Student: The target is a bacterial TetR/AcrR family transcriptional regulator: MARTKKVTCSEILDATERVVVKLGSARLSIDAVAKEAGISKTRVVYDFKSKAALLEALIDRQFQRDSEQIETLVQECADTPHPELFARIKMAEHVPDDIEKAVAMAVSASMSSDAALQRKIQEWVDQDLRAIGSADKSQTAYLAFFALLGFSFHEWFGLINWPAEKRLSFLDSIRTMYSSYPDSQT

The starting minibinder is: MTIKELAKEGRKELRSEFDKLSSYYKKNYGLSDKQIAKARSYYEGLEEQLTEEDLSLYPSIEEARKVVKDLIAELKFFFFMKFGLYGRRRR

Predicted complex (target, then binder):
Amino acid sequence: MARTKKVTCSEILDATERVVVKLGSARLSIDAVAKEAGISKTRVVYDFKSKAALLEALIDRQFQRDSEQIETLVQECADTPHPELFARIKMAEHVPDDIEKAVAMAVSASMSSDAALQRKIQEWVDQDLRAIGSADKSQTAYLAFFALLGFSFHEWFGLINWPAEKRLSFLDSIRTMYSSYPDSQT
Amino acid sequence: MTIKELAKEGRKELRSEFDKLSSYYKKNYGLSDKQIAKARSYYEGLEEQLTEEDLSLYPSIEEARKVVKDLIAELKFFFFMKFGLYGRRRR
């Protein structure tokens, strides 16, 4: 029996990440992914109808990974003033790698013209905001979270490249700001 | 309109948009030759996706036309993120 190459959806996504890292988001195409995965263009299109569909699947996979890590970190941060916030600050201690940066750029470039992709990102953000807003000091938690997001955005898009000590000091500053801010202003 | 015609018109439209963006950012943000060369390399990567062969993979001309629109949006996003977000306007 002649053997055909069997490639899973996950392996196609792995090839997509490699294409984005090697060639940049501009050269991410069905053809480039097919070449990288060693399969036909038709095989890629069978599972992923467009570049946008590939990016939607990549963000879904990344969201699942982040959600699993956040669950673990929330337990580790149980003794902090805001476990959900402090878990996300701790997760940001990870310096983004080339794959994560390239995927972030590709997703963001496509988001304005892909309603399904935009909706997936909104759902992810909504889950984070609900977790952040679940405690009594919610306005301060939102301020800290958006400071964290601003920092992470600049790292993920390669707009800053701070040394490790400086980036960790900034994350500590977010922790201090949250902890020291008054609980009520009435 | 055929897929061949869409690919040709799409490449023309993408090139026109690149020229407009390059002129605008060079004039208003003072882009260097090196910055323009980087933007041109990015634009060329997008243009390579507008072949009759690749556009023929989509199930309809409407979906293939969306590819052209999406690539133009990517080019605009690239210019904004790389040159506009923190760039100093000269006007």

Tutor: Every structure and change in binding here is predicted, not measured.

Student: Is predicted binding worse or better with binder mutations S to D at position 41 and M to I at position 81?

Tutor: Better, so this becomes the working design. The start has no reliable placement on the target for comparison. Now D41, in the binder's second helix, forms a salt bridge with target R27, and I81, in its fourth, rests against the target's hydrophobic M105 and F157. Either could help anchor it.

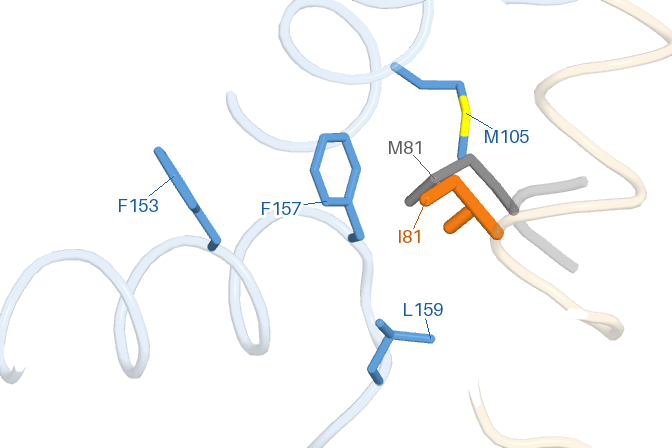
M to I at position 81 near target M105, F157 and L159, with the old side chain gray, the new orange and target residues blue. Each close-up shows one of several predicted models, with close polar atoms joined by dashes; the text goes by what most predictions agree on, which may be fewer bonds.

Student: How does the mutant with Y to F at position 42 and Q to N at position 49 fare?

Tutor: It fares better in the prediction, and both are kept. Either ring at position 42 contacts target A26. Binder Q49 hydrogen-bonds to the backbone of target A26 and L28, while the shorter N49 bonds only to L28. These contacts don't explain the gain.

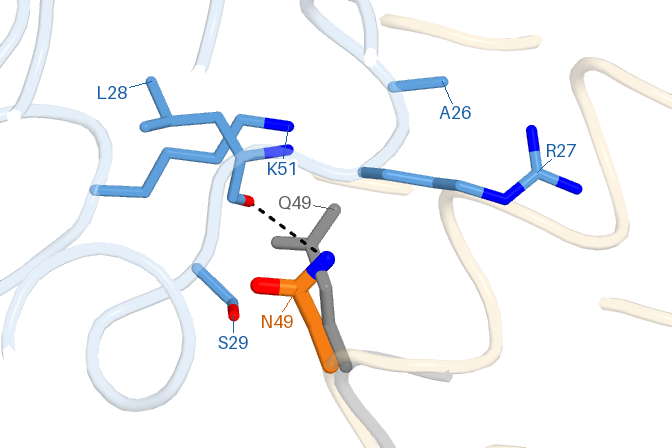
Q to N at position 49, near target A26, L28 and S29.

Student: Do L to D at position 46 and Y to N at position 86 make a tighter or looser binder?

Tutor: Much looser, as modelled, with no dependable pose. In the working design, L46 lies against target A26, and loop residue Y86 hydrogen-bonds to target H154. Charging a nonpolar contact and removing a large ring could both hurt.

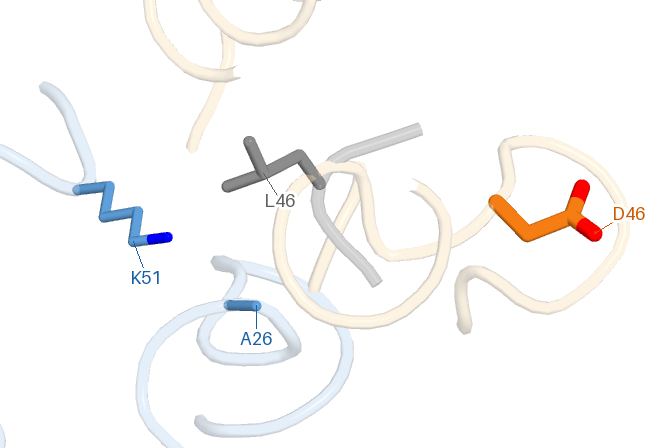
L to D at position 46, overlaid on the earlier pose near target A26 and K51.

Student: How would D to E at position 41, F to K at position 42 and L to M at position 71 change engagement?

Tutor: They greatly weaken predicted engagement, leaving the placement uncertain. Binder D41 pairs with target R27, F42 covers target A26, and L71 grazes target K51. Lysine is the most drastic substitution and might repel R27, but its effect isn't isolated.

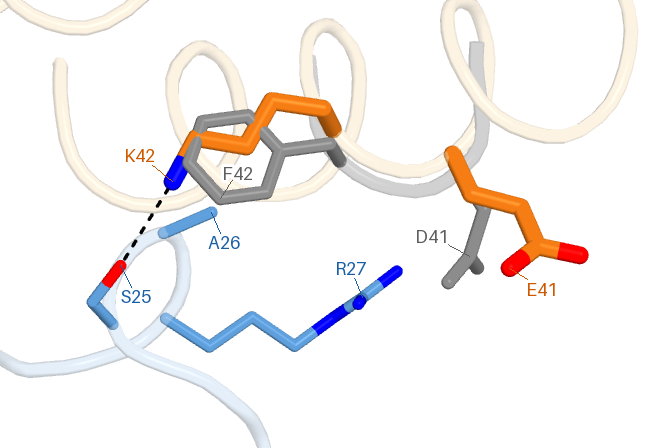
F to K at position 42 and D to E at position 41, near target A26 and R27.

Student: With L to F at position 46 and Y to R at position 86, does it bind more tightly?

Tutor: No, predicted binding is weaker. Binder F46 still meets target A26 but lacks leucine's backbone hydrogen bond to it. R86 gives up target H154 and only brushes target L159, perhaps a poor substitute for a ring. Binder D54 also loses its salt bridge to target K41.

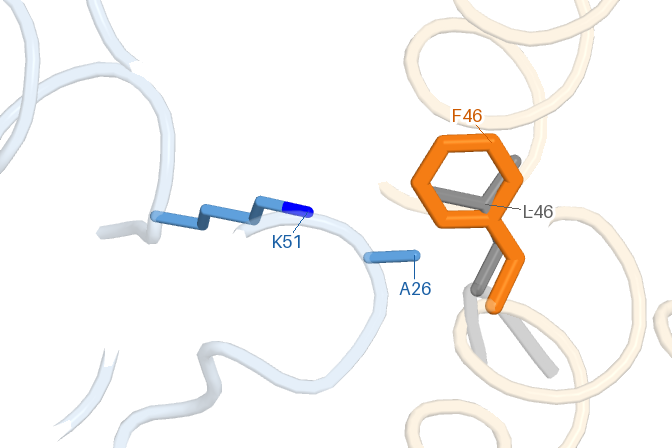
L to F at position 46, near target A26 and K51.

Student: If we make D to E at position 19, D to N at position 54 and V to H at position 67, do we lose affinity?

Tutor: No, predicted affinity rises greatly, and all three join the working design. D54, in the binder's third helix, pairs with target K41 but sits near the target's negative D31. Neutral N54 gives up that bridge and plausibly relieves repulsion. Binder H67 reaches target K51, where valine has no lasting contact, and binder Y58 gains a hydrogen bond to that lysine's backbone. Position 19 makes no steady contact either way. The gain comes despite losses elsewhere, including binder L46's backbone bond.

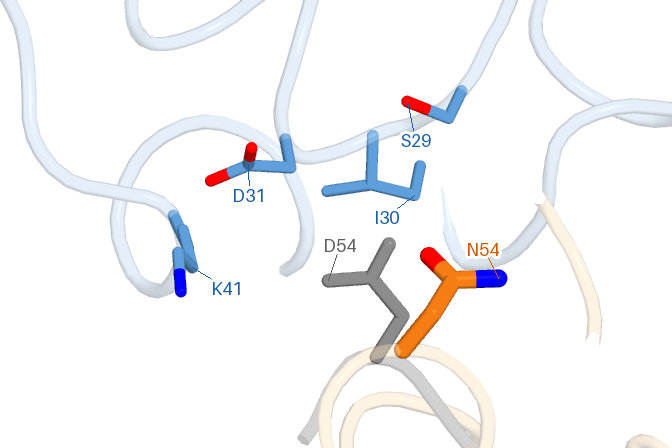
D to N at position 54, near target D31 and K41.

Student: Is binding worse or better with L to V at position 46, I to M at position 81 and Y to L at position 86?

Tutor: Far worse, by prediction. Binder V46 and M81 keep the same partners, though perhaps with a poorer fit. The clearest loss is at position 86, where leucine retains target L159 but neither touches nor hydrogen-bonds to target H154.

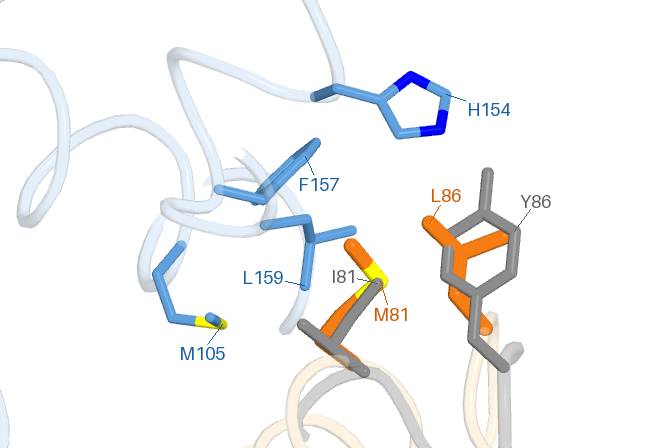
I to M at position 81 and Y to L at position 86, near target M105, H154, F157 and L159.

Student: How does the mutant with N to L at position 49, A to I at position 73 and K to I at position 82 fare?

Tutor: It fares far worse, with no convincing modelled complex. In the working design, N49 now hydrogen-bonds to the backbone of both target A26 and L28, which leucine's side chain cannot do. Binder A73 and K82 only skim the target, though their replacements may matter too.

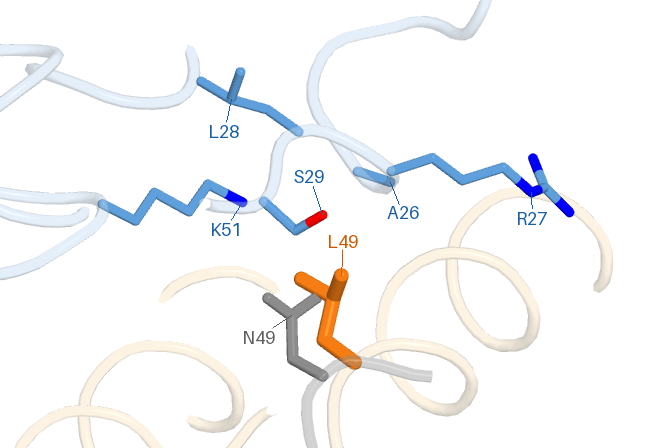
N to L at position 49, near target A26 and L28.

Student: Is it tighter or looser with D to T at position 41, G to L at position 45 and E to Q at position 74?

Tutor: Much looser in the prediction, and no pose is trustworthy. Binder D41 and E74 form salt bridges with target R27 and K51 respectively, and both charges disappear. Leucine may also crowd target A26 and R27, which the tiny glycine just reaches.

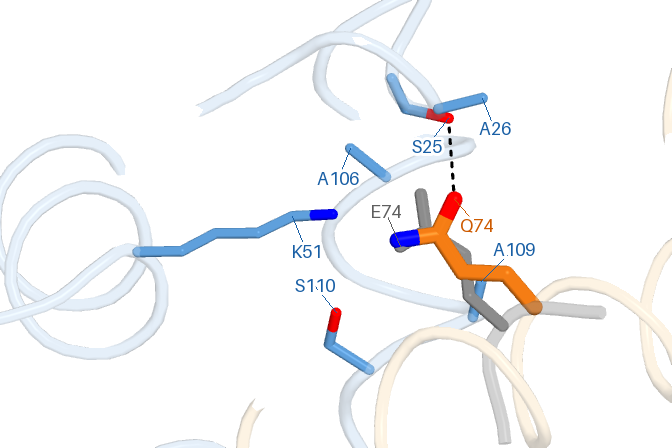
E to Q at position 74, near target K51 and A109.

Student: What do L to Y at position 46, Y to L at position 58 and A to R at position 73 do to engagement?

Tutor: They sharply weaken computed engagement, and the pose becomes uncertain. Leucine lacks the hydroxyl that binder Y58 can offer the backbone of target K51. The larger residues may also fit poorly, position 46 against target A26 and position 73 beside target A109 and S113.

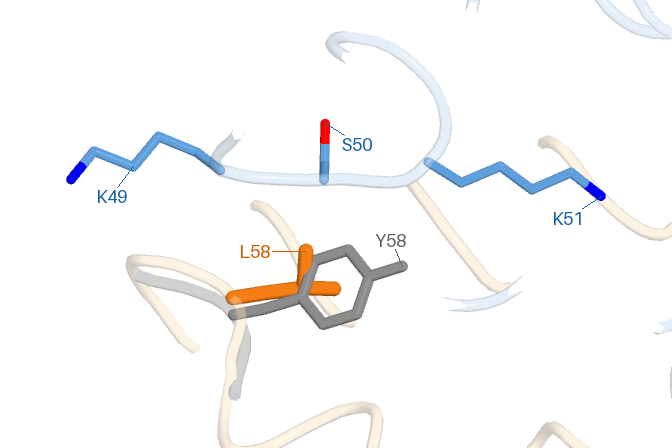
Y to L at position 58, near target K49, S50 and K51.

Student: Does it bind more tightly with N to V at position 54, L to I at position 57 and F to N at position 77?

Tutor: No, modelled binding is weaker. Binder F77 spans target M105, S108, A109 and F157. Asparagine adds a hydrogen bond to S108 but loses M105 and F157, suggesting hydrophobic coverage matters more. Binder I57 keeps leucine's partners, target I30 and K41, while V54 loses that position's light contacts.

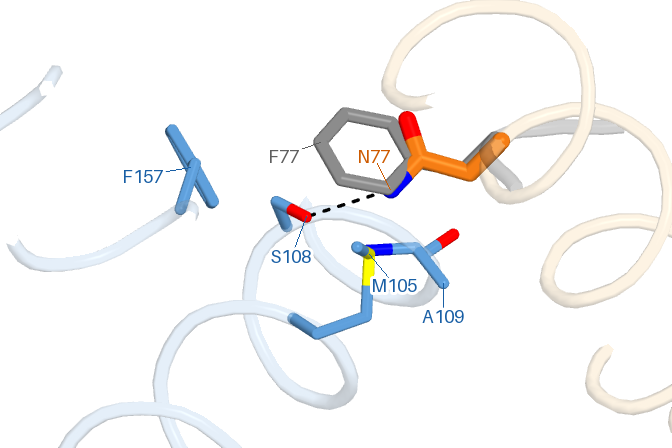
F to N at position 77, near target M105, S108, A109 and F157.

Student: Do we lose affinity with G to A at position 10 and Y to Q at position 58?

Tutor: Yes, predicted affinity falls steeply. The binder's loop residue Y58 lies against target S50 and bonds to the backbone of target K51, whereas glutamine merely grazes target K49 and S50. That is the likelier cause, although position 10, without steady target contact, could affect the fold.

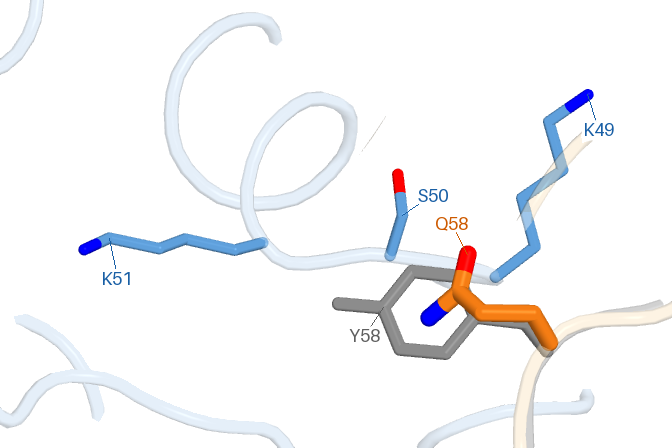
Y to Q at position 58, near target K49, S50 and K51.

Student: Is binding worse or better with N to M at position 54, E to R at position 74 and F to W at position 77?

Tutor: Far worse, with no reliable predicted pose. Arginine puts a positive charge where binder E74 pairs with target K51, and tryptophan may be too bulky for phenylalanine's place against target S108 and A109. Binder N54 has only light contacts to lose.

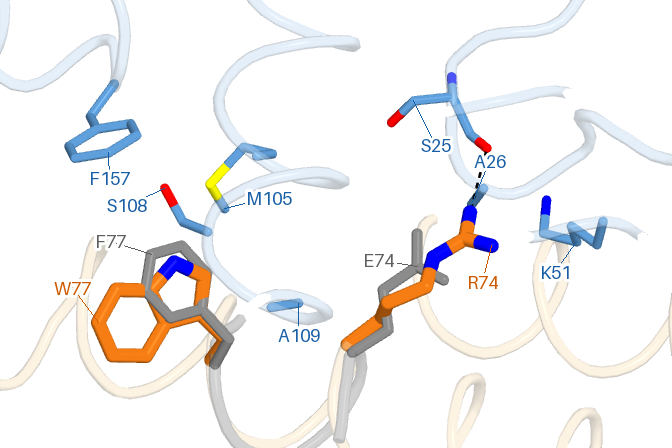
E to R at position 74 and F to W at position 77, near target K51, M105, A109 and F157.

Student: How does the mutant with N to M at position 49 and Y to T at position 58 fare?

Tutor: It fares far worse, and its computed placement is doubtful. Both original residues hydrogen-bond to the target's backbone. Methionine lacks the amide, and threonine is probably too short to stand in for tyrosine.

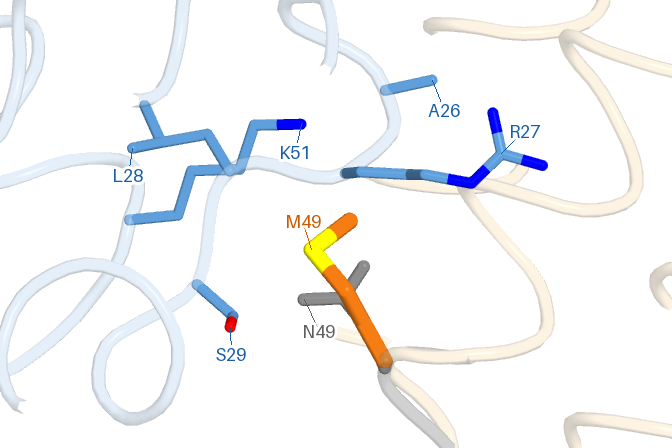
N to M at position 49, near target A26 and L28.

Student: Is it tighter or looser with F to S at position 42, L to I at position 46 and Y to Q at position 58?

Tutor: Much looser, as predicted, without a credible pose. Binder F42 and L46 both press against target A26, so shrinking one and reshaping the other may loosen that patch. Glutamine again removes the tyrosine that meets target S50 and K51.

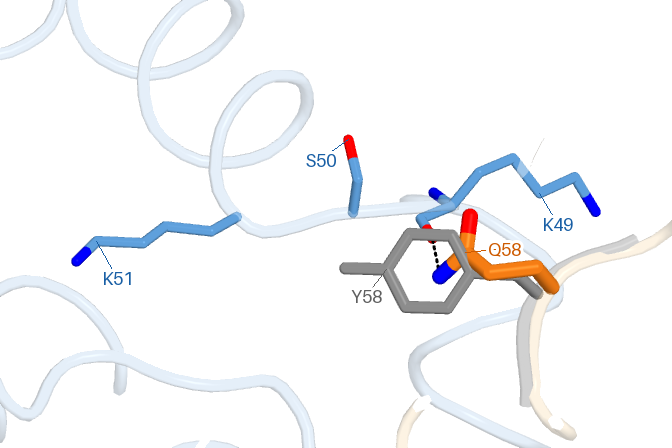
Y to Q at position 58, beside target K49, S50 and K51.

Student: How would E to Q at position 74 and F to V at position 77 change engagement?

Tutor: They weaken predicted engagement. Binder Q74 still touches target A109 but loses the salt bridge to target K51, and the smaller V77 no longer reaches target M105 or F157. New contacts elsewhere, including a hydrogen bond from binder K82 to the backbone of F157, apparently don't compensate.

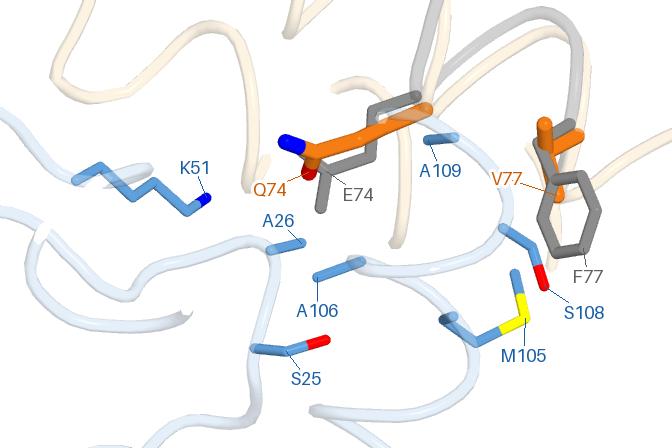
F to V at position 77 and E to Q at position 74, near target K51, M105, S108 and A109.

Student: Which design is best overall?

Tutor: The working design carrying E19, D41, F42, N49, N54, H67 and I81, predicted to bind far better than the start, with a confidently modelled interface: MTIKELAKEGRKELRSEFEKLSSYYKKNYGLSDKQIAKARDFYEGLEENLTEENLSLYPSIEEARKHVKDLIAELKFFFFIKFGLYGRRRR

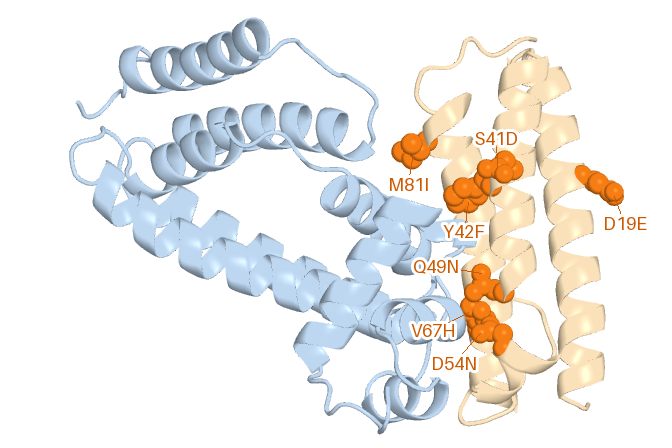
The final complex, with the target pale blue, the binder pale orange and side chains that differ from the start as orange spheres.

Student: What does this target want from a binder?

Tutor: The mutations come in groups, so individual roles are inferred. The predictions favor hydrophobic binder residues on two patches: F42 and L46 against target A26, and F77 and I81 against target M105 and F157. They favor hydrogen bonds from the N49 amide and from Y58 to the target's backbone, and from Y86 to target H154. Acidic residues suit the target's positive ones, with binder D41 and E48 facing R27, E53 facing K41, and E74 facing K51. Near the target's acids, the best design has neutral N54 beside D31 and positive K66 paired with D114.

The predictions argue against shrinking the aromatics at binder positions 42, 58, 77 and 86, replacing L46, making position 49 hydrophobic, or removing the negative charge at position 74.